# Design review: an antibody Fv against the transcriptional repressor IclR

The target is IclR, a bacterial transcriptional repressor from Pseudomonadota. The site poses a mixed chemical problem. One side is a loop with an acidic residue, Glu80, beside greasy Leu81, flanked by strand residues Gln77 and Trp84. The other is a helical surface that is mostly polar: Thr49, Asn59, Ser60, His63 and Arg64, with Leu48 among them. A binder has to serve charge, grease and hydrogen bonds at once.

Everything below, structures and outcomes alike, is computed by a prediction model rather than measured, and real binding may differ. Numbering runs sequentially along each chain as shown.

Target sequence: MATTPIPAKRGRKPAAATAQQAGGQVQSLTRGLKLLEWIAESHSSVALTELAQQAGLPNSTTHRLLTTMQQLGFVRQVGELGHWAVGAHAFVVGSSFLQAAICWPLSTRSCAS

Starting design: VH: QVQLLESGAVLARPGTSVKISCKASGFTFIPKSFHWVKQRPGQGLEWIGGNNKNTGTLMYDPKFQGRVTITADTSTSTVFMELSSLRSEDTAVYYCARLYQDTIAYWGQGTLVTVSS VL: DIQMTQSPSSLSASVGDRVTITCKASQDIDGDLSWYQQKPEKAPKSLIYYAEALRDGVPSRFSGSGSGTDYTLTISSLQPEDFATYYCLQDDSTPYTFGGGTKVEIK

The predicted pose of the binder on its target:
């Protein structure tokens, strides 16, 4: 699935059945994190319909996930069409890893590891 | 803010053509984001055509029997709709509309086309 | 083609009333439904998109809900400026289709 061309929109089929949530995985969290990763990989803003097609989700479901992430600062709307880009809070959260492991990439300060 | 300014009212004879313009006032002109909508006097809204939001393909409602052509001029930030072989039932207000988040969000003021014999 | 059956075609209500307007699609449209308000001699105004999302600047008394084939616009407490005609639109598949409209009138 990950190596194929972006498939036709699959949002017209029932989403992953409610029975799959009985396995303890929180599907909405997985979907949201995948959407964030796909936006980041685009290196630019991404249309909602493109994200929905890539995720195999309805446009309305994808929009709901994105607005939840937007409320938390992980994504933002940009441009005159309201496309989606990574939000500043994703950088803030990710910077915690840099303090633990390596120097900030944009800093000229040297670090001893 | 996107603003859509349509051309003025038109009085036309049956069998002729009309070309309506919709000038976008904004920063970036995106021709595939425009759709056209018809409203007959005292009637509801009817979609005419625009680019399918999932495929990007320009589509027209078959009810117009191939009489509609949508074009754009990027140098003037203007979208056009031409309707040919005018009939009395083509008397209507014609709106241009523009997407935001892949749904119709912004509307022009409408262009009244009156077809009279 | 997807037919959108909007009901009622008209209704009378008083300021402060709760108003409910429904749209039923002839097939599943996966939440690809928008609601518009139109006042006489004015262009339509977008209220709701993706069934439930409120456009910026639209008062919170407006809400949308639904899935599959059945969708609802609700005005929780009708105001004088809300007397207008309301339309749903499906944009799931071409040709895109509007409901027939609901005229909301003062009682």

In the starting design, the heavy-chain covers the Glu80 loop with CDR-H1 and CDR-H3 and reaches Thr49 through Lys53 and Asp102. The light-chain covers the helical side, with Tyr50 at its centre.

## Light-chain p.Tyr50Met with light-chain p.Ser93Trp

Applied to this binder, light-chain p.Tyr50Met plus p.Ser93Trp is predicted to be detrimental to binding the target. The starting design remains the best design so far. Tyr50, in CDR-L2, packs against the target's Leu48, Asn59, Ser60 and His63; Ser93, in CDR-L3, has no steady contact. The model no longer places the variant reliably, so its new contacts can't be read. Losing the aromatic ring at 50 may contribute, but the edits aren't separated.

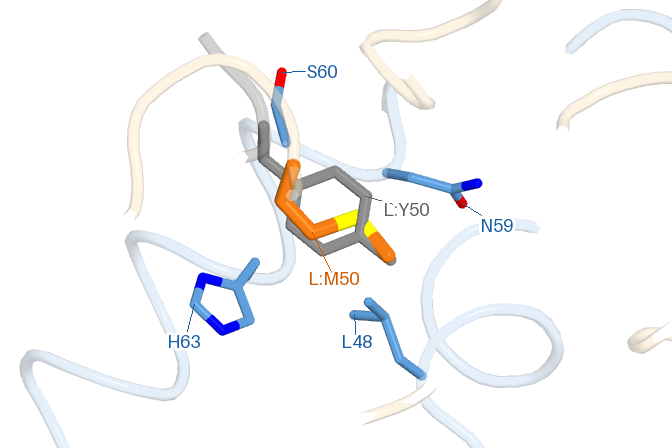
Light-chain p.Tyr50Met near target Leu48, Asn59, Ser60 and His63, with the old side chain gray, the new one orange and the target's residues blue. These views use one predicted model apiece and draw its polar contacts as dashes; the description keeps to bonds found in a majority of the models.

## Heavy-chain p.Ile30Leu with light-chain p.Asp32Tyr

Put simply, heavy-chain p.Ile30Leu with light-chain p.Asp32Tyr is predicted to make this binder stick to the target far less tightly. Neither edit is kept. Ile30, in CDR-H1, packs on Leu81, and leucine is a close relative. Asp32, in CDR-L1, forms a salt bridge with the target's Lys9 and a hydrogen bond to Asn59. Tyrosine has no negative charge to offer Lys9, a plausible reason for the drop, though the variant has no dependable pose to confirm it.

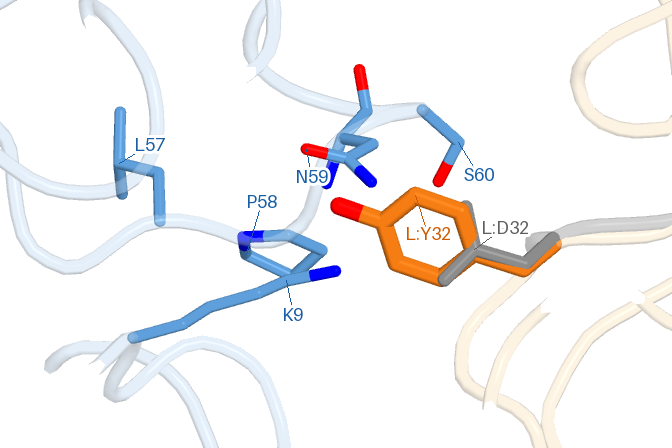
Light-chain p.Asp32Tyr, laid onto the earlier design's pose, near target Lys9, Leu57, Pro58, Asn59 and Ser60.

## Heavy-chain p.Tyr100Glu with light-chain p.Asp92Pro

What happens to predicted binding with heavy-chain p.Tyr100Glu and light-chain p.Asp92Pro is that it goes down, by a large margin. The starting design still leads. Tyr100, in CDR-H3, packs on Glu80, Leu81 and Gly82, while Asp92, in CDR-L3, makes a salt bridge with the target's Arg12. The likely trouble is charge: one edit brings an acid towards Glu80, and the other removes an acid from Arg12. The model can't settle the new interface, so the share of each is unknown.

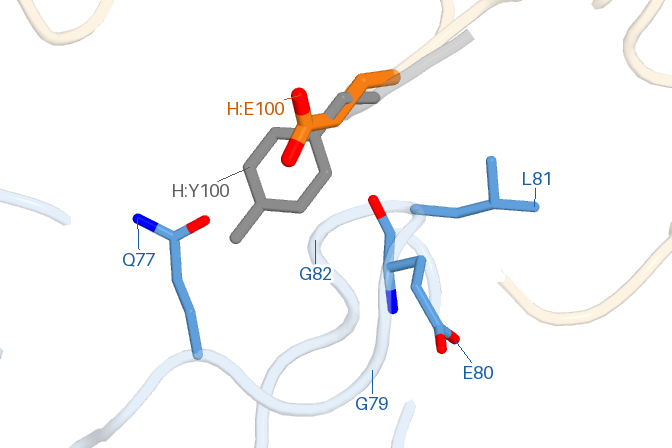
Heavy-chain p.Tyr100Glu near target Gln77, Gly79, Glu80, Leu81 and Gly82.

## Heavy-chain p.Asp102Phe with light-chain p.Tyr50Asn

Affinity annotation (heavy-chain p.Asp102Phe, light-chain p.Tyr50Asn): a large predicted decline from the best design so far, which is unchanged. In CDR-H3, the side chain of Asp102 hydrogen-bonds to the backbone of Leu48 and Thr49 and to Thr49's side chain. Phenylalanine can't form those side-chain hydrogen bonds, and asparagine gives up the ring of Tyr50. Either loss could matter; with the variant's placement uncertain, the two can't be told apart.

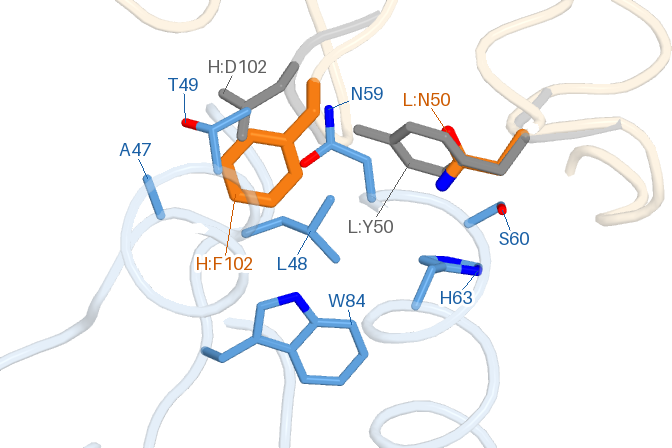
Heavy-chain p.Asp102Phe and light-chain p.Tyr50Asn, laid onto the earlier design's pose, near target Ala47, Leu48, Thr49, Asn59, Ser60, His63 and Trp84.

## Heavy-chain p.Gly26Thr with light-chain p.Asp30Glu

The effect of heavy-chain p.Gly26Thr and light-chain p.Asp30Glu on binding, judged against the best design so far, is a predicted improvement. Both edits are carried forward. In CDR-H1, Gly26 hardly meets Glu80, whereas Thr26 packs against it. In CDR-L1, Glu30 loses Asp30's contacts with Arg12 but keeps its packing on Pro58 and its backbone hydrogen bond to Ser60. Heavy-chain Arg98 also gains a salt bridge with Glu80. Added contact around Glu80 probably helps, though the pair was tested only together.

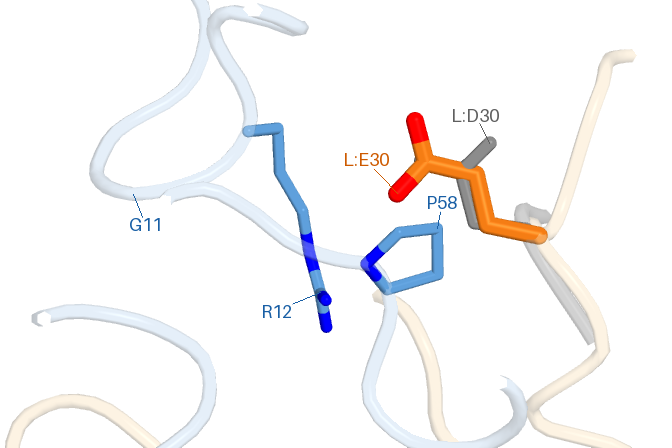
Light-chain p.Asp30Glu near target Gly11, Arg12 and Pro58.

## Heavy-chain p.Thr55Asp with light-chain p.Tyr50Thr

Here's my read on heavy-chain p.Thr55Asp with light-chain p.Tyr50Thr: probably a large loss in affinity, as modelled. The edits are dropped. Thr55, in CDR-H2, has no steady target contact to lose. Tyr50 still packs on Leu48, Asn59, Ser60 and His63, and threonine is smaller and not aromatic. That makes position 50 the likelier culprit, but the lack of a trustworthy pose leaves this an inference.

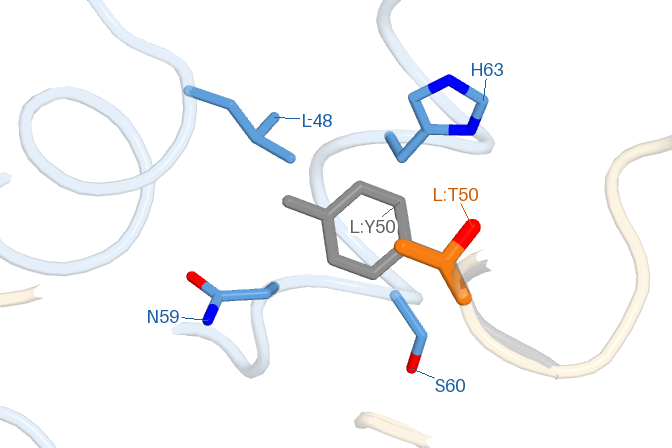
Light-chain p.Tyr50Thr, laid onto the earlier design's pose, near target Leu48, Asn59, Ser60 and His63.

## Heavy-chain p.Arg98Met with light-chain p.Asp92Trp

Applied to this binder, heavy-chain p.Arg98Met with light-chain p.Asp92Trp is predicted to be strongly detrimental to binding the target. The best design so far keeps both original residues. Arg98, in CDR-H3, has a salt bridge with Glu80, a hydrogen bond to that residue's backbone, and packing on Glu80 and Leu81. Methionine has no charge to pair with Glu80, which may explain much of the loss. Asp92 has no steady contact in this design, yet a bulky tryptophan there can't be ruled out as a cause.

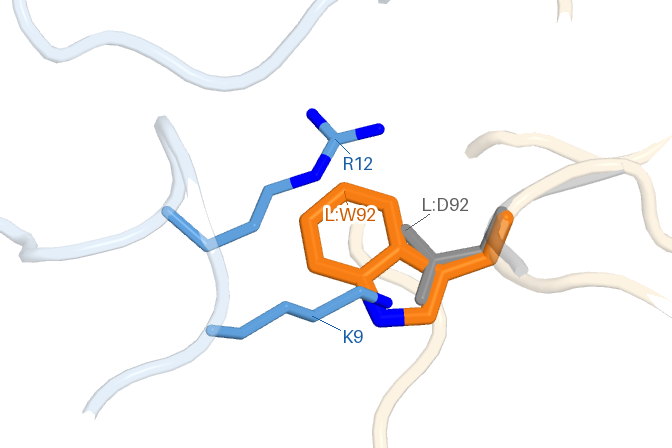
Light-chain p.Asp92Trp, laid onto the earlier design's pose, near target Lys9 and Arg12.

## Heavy-chain p.Thr28Ala with light-chain p.Tyr50Asp

Put simply, heavy-chain p.Thr28Ala and light-chain p.Tyr50Asp are expected to make this binder stick to the target far less tightly. Neither goes forward. Thr28, in CDR-H1, makes only slight contact with Glu80, so alanine gives up little there. At 50, aspartate replaces a broad aromatic contact with a small charged group, a likely source of harm. The interface that results is too uncertain to describe.

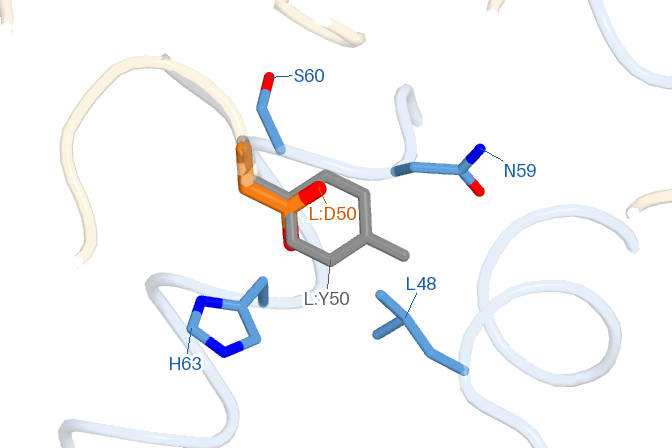
Light-chain p.Tyr50Asp, laid onto the earlier design's pose, near target Leu48, Asn59, Ser60 and His63.

## Heavy-chain p.Phe27Arg with heavy-chain p.Ile30Tyr

What happens to predicted binding with heavy-chain p.Phe27Arg and p.Ile30Tyr is that it goes up. Both CDR-H1 edits join the best design so far. Phe27 packs on Glu80; Arg27 instead makes a backbone hydrogen bond to it. Tyr30 packs on Leu81, as Ile30 did. Arg98's salt bridge with Glu80 disappears, so the contacts alone don't account for the gain. A positive charge near acidic Glu80 may help, but the edits are not separated.

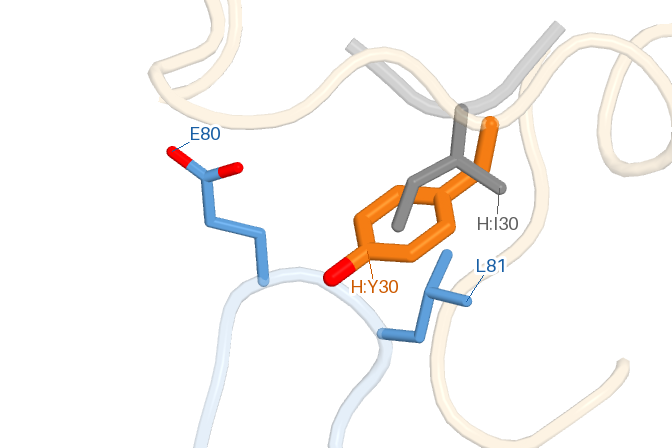
Heavy-chain p.Ile30Tyr near target Glu80 and Leu81.

## Heavy-chain p.Thr28Lys with light-chain p.Tyr49Phe

Affinity annotation (heavy-chain p.Thr28Lys, light-chain p.Tyr49Phe): a predicted improvement over the best design so far, and both edits are kept. Position 28 holds its backbone hydrogen bond to Glu80, now with a basic side chain nearby. Framework residue 49 still packs on His63 but loses its hydrogen bond there, since phenylalanine has no hydroxyl. Heavy-chain Gln101 gains a hydrogen bond to His63, while Tyr100 loses one to Gln77. Lysine's charge near Glu80 is a plausible help, not an isolated one.

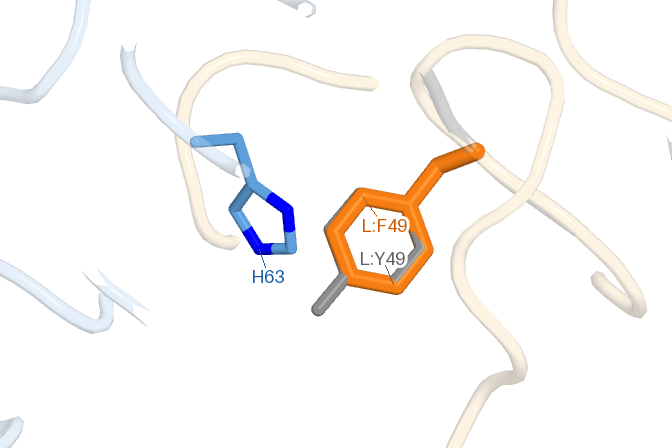
Light-chain p.Tyr49Phe near target His63, with the old binder laid onto the new pose.

## Heavy-chain p.Tyr30His with light-chain p.Pro95Leu

The effect of heavy-chain p.Tyr30His and light-chain p.Pro95Leu on binding, judged against the best design so far, is predicted to be about neutral. The best design stays as it is. His30 still packs on Leu81, and position 95, in CDR-L3, has no steady contact before or after. The pose shifts somewhat. Histidine is also a ring, which may be why little changes.

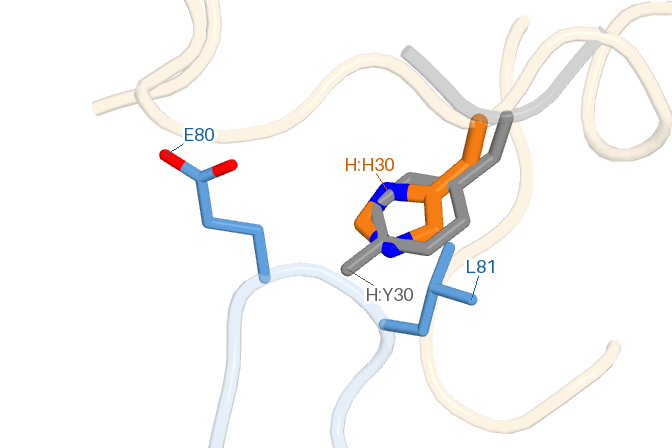
Heavy-chain p.Tyr30His near target Glu80 and Leu81.

## Heavy-chain p.Thr26Asp with heavy-chain p.Gln101Asn

Here's my read on heavy-chain p.Thr26Asp with p.Gln101Asn: probably a gain in affinity, according to the model. Both edits are carried forward. Asp26 still packs on Glu80 but sets a like charge close to it, which would not be expected to help by itself. In CDR-H3, Asn101 keeps its hydrogen bonds to His63 and Gln77 and its backbone pairing with Leu81, and adds a hydrogen bond to Trp84, while losing packing on Gln77 and Gly82. Tyr30 now packs on and hydrogen-bonds to Glu80. These new polar contacts may outweigh the charge clash.

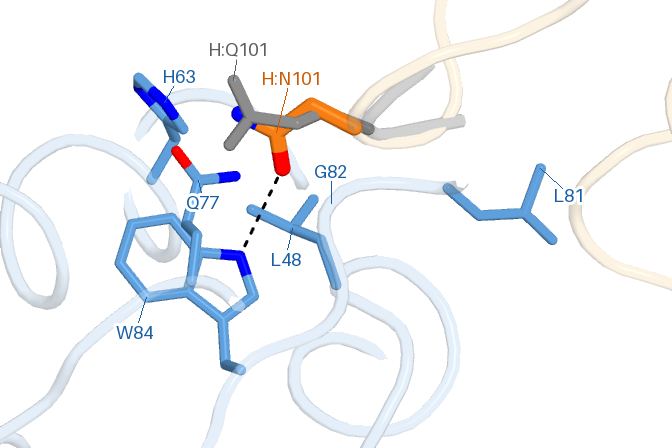
Heavy-chain p.Gln101Asn near target Leu48, His63, Gln77, Leu81, Gly82 and Trp84.

## Light-chain p.Asp32Tyr with light-chain p.Asp91Leu

Applied to this binder, light-chain p.Asp32Tyr plus p.Asp91Leu is predicted to be strongly detrimental to binding the target. The best design so far is unchanged. Asp32 hydrogen-bonds to Asn59; Asp91, in CDR-L3, has no steady contact. Replacing a small acid with a large aromatic at 32 probably costs that polar contact, but no clear pose emerges to show it.

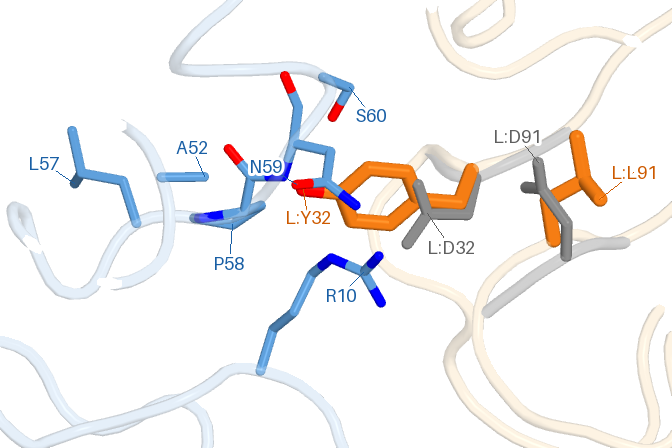
Light-chain p.Asp32Tyr and p.Asp91Leu, laid onto the earlier design's pose, near target Arg10, Ala52, Leu57, Pro58, Asn59 and Ser60.

## Heavy-chain p.Arg98Trp with light-chain p.Asp32Leu

Put simply, heavy-chain p.Arg98Trp with light-chain p.Asp32Leu is predicted to make this binder stick to the target far less tightly. Both are set aside. Arg98 hydrogen-bonds to the backbone of Glu80 and packs on Leu81; Asp32 hydrogen-bonds to Asn59. Both replacements remove a charged side chain, and leucine can't hydrogen-bond through its side chain at all. The blame can't be divided, as the model offers no firm picture of the variant.

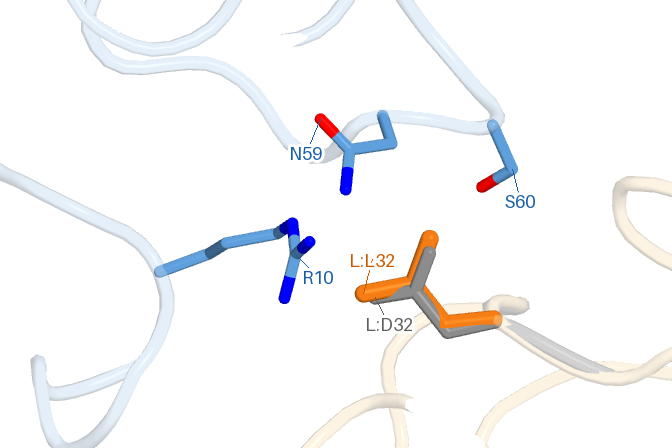
Light-chain p.Asp32Leu, laid onto the earlier design's pose, near target Arg10, Asn59 and Ser60.

## Heavy-chain p.Lys53Tyr with heavy-chain p.Tyr100Ser

What happens to predicted binding with heavy-chain p.Lys53Tyr and p.Tyr100Ser is that it goes down. The best design so far stands. Lys53, in CDR-H2, has a backbone hydrogen bond to Thr49 and packs on it; Tyr53 packs on Ala47 and His83 instead. Ser100 makes only faint contact where Tyr100 packed on Glu80, Leu81 and Gly82. The pose shifts, Asn54 gains a hydrogen bond to Thr49, and Asn101 loses those to His63 and Trp84. Serine's small size probably explains the lost packing at 100.

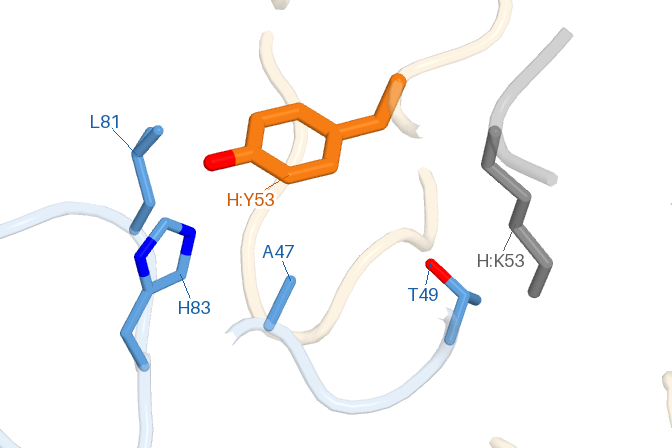
Heavy-chain p.Lys53Tyr near target Ala47, Thr49, Leu81 and His83, with the old binder laid onto the new pose.

## Heavy-chain p.Asp26Gly with heavy-chain p.Tyr30Ile

Affinity annotation (heavy-chain p.Asp26Gly, p.Tyr30Ile): a predicted decline from the best design so far, which keeps Asp26 and Tyr30. Gly26 scarcely reaches Glu80. Ile30 keeps its packing on Leu81 but loses both the packing and the hydrogen bond to Glu80, as expected for a side chain with no polar group. Lys28's backbone hydrogen bond to Glu80 also goes, and new packing of Ser33 on Leu81 does not make up for it.

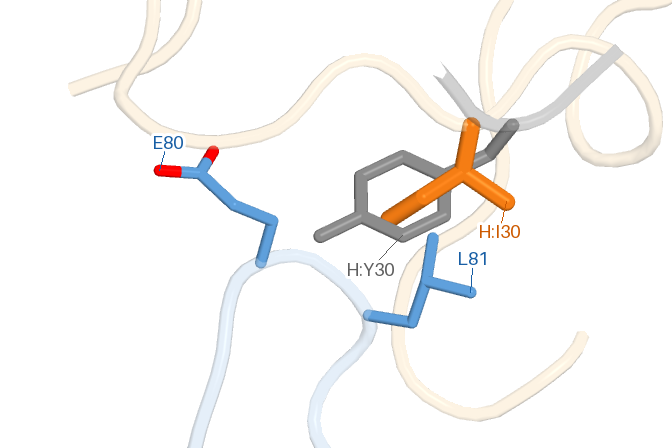
Heavy-chain p.Tyr30Ile near target Glu80 and Leu81.

## Heavy-chain p.Arg27Lys with light-chain p.Gly31Ile

The effect of heavy-chain p.Arg27Lys and light-chain p.Gly31Ile on binding, judged against the best design so far, is a large predicted reduction. Neither edit is adopted. Lys27 retains both the positive charge and the backbone hydrogen bond to Glu80. In CDR-L1, Ile31 gains packing on Ser60, while neighbouring Glu30 loses its packing on Pro58. These modest changes don't explain so large a drop.

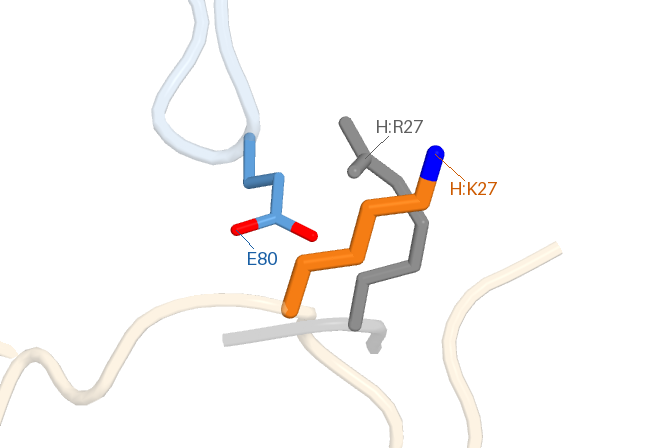
Heavy-chain p.Arg27Lys near target Glu80.

## The overall best design

The overall best is the design that took on heavy-chain p.Thr26Asp and p.Gln101Asn, and it is predicted to bind far better than the start. Relative to that start, it carries heavy-chain p.Gly26Asp, p.Phe27Arg, p.Thr28Lys, p.Ile30Tyr and p.Gln101Asn, and light-chain p.Asp30Glu and p.Tyr49Phe.

Final design: VH: QVQLLESGAVLARPGTSVKISCKASDRKFYPKSFHWVKQRPGQGLEWIGGNNKNTGTLMYDPKFQGRVTITADTSTSTVFMELSSLRSEDTAVYYCARLYNDTIAYWGQGTLVTVSS VL: DIQMTQSPSSLSASVGDRVTITCKASQDIEGDLSWYQQKPEKAPKSLIFYAEALRDGVPSRFSGSGSGTDYTLTISSLQPEDFATYYCLQDDSTPYTFGGGTKVEIK

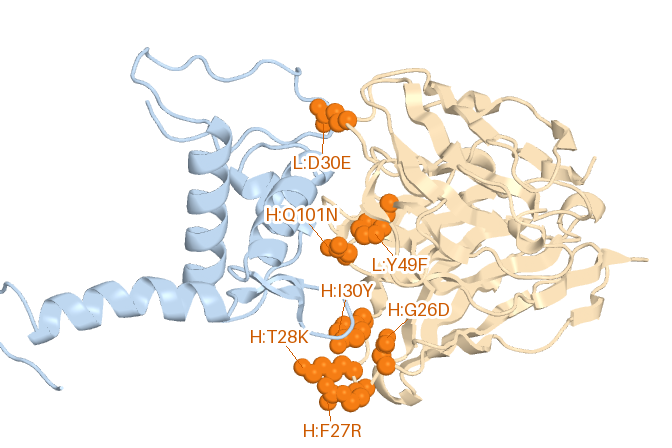
The whole final complex, with the target pale blue, the binder pale orange and the side chains that differ from the start shown as orange spheres.

## What this target wants from a binder

Around Glu80 and Leu81, the predictions favor a closely fitted CDR-H1. Position 30 suits an aromatic side chain: tyrosine reaches both residues, and histidine does about as well. Arginine at 27 and lysine at 28 sit in improved designs, although swapping Arg27 for lysine came with a large loss that the contacts leave unexplained. At 26, threonine and aspartate both accompany gains, and a return to glycine accompanies a loss.

In CDR-H3, the predictions favor arginine at 98, tyrosine at 100, asparagine at 101 and aspartate at 102. Avoid uncharged replacements at 98, an acid or a small residue at 100, and a greasy ring at 102. In CDR-H2, Lys53 is best left in place against Thr49.

On the helical side, light-chain Tyr50 is the residue to protect: methionine, asparagine, threonine and aspartate all come with losses. Keep the acid at light-chain 32, where tyrosine and leucine both fare badly, and the ring at 49, where phenylalanine is tolerated. Glu52, never varied, pairs with Arg64 and is worth keeping. Nearly all these edits were tried in pairs, so each lesson is a lead to test singly, not a settled rule.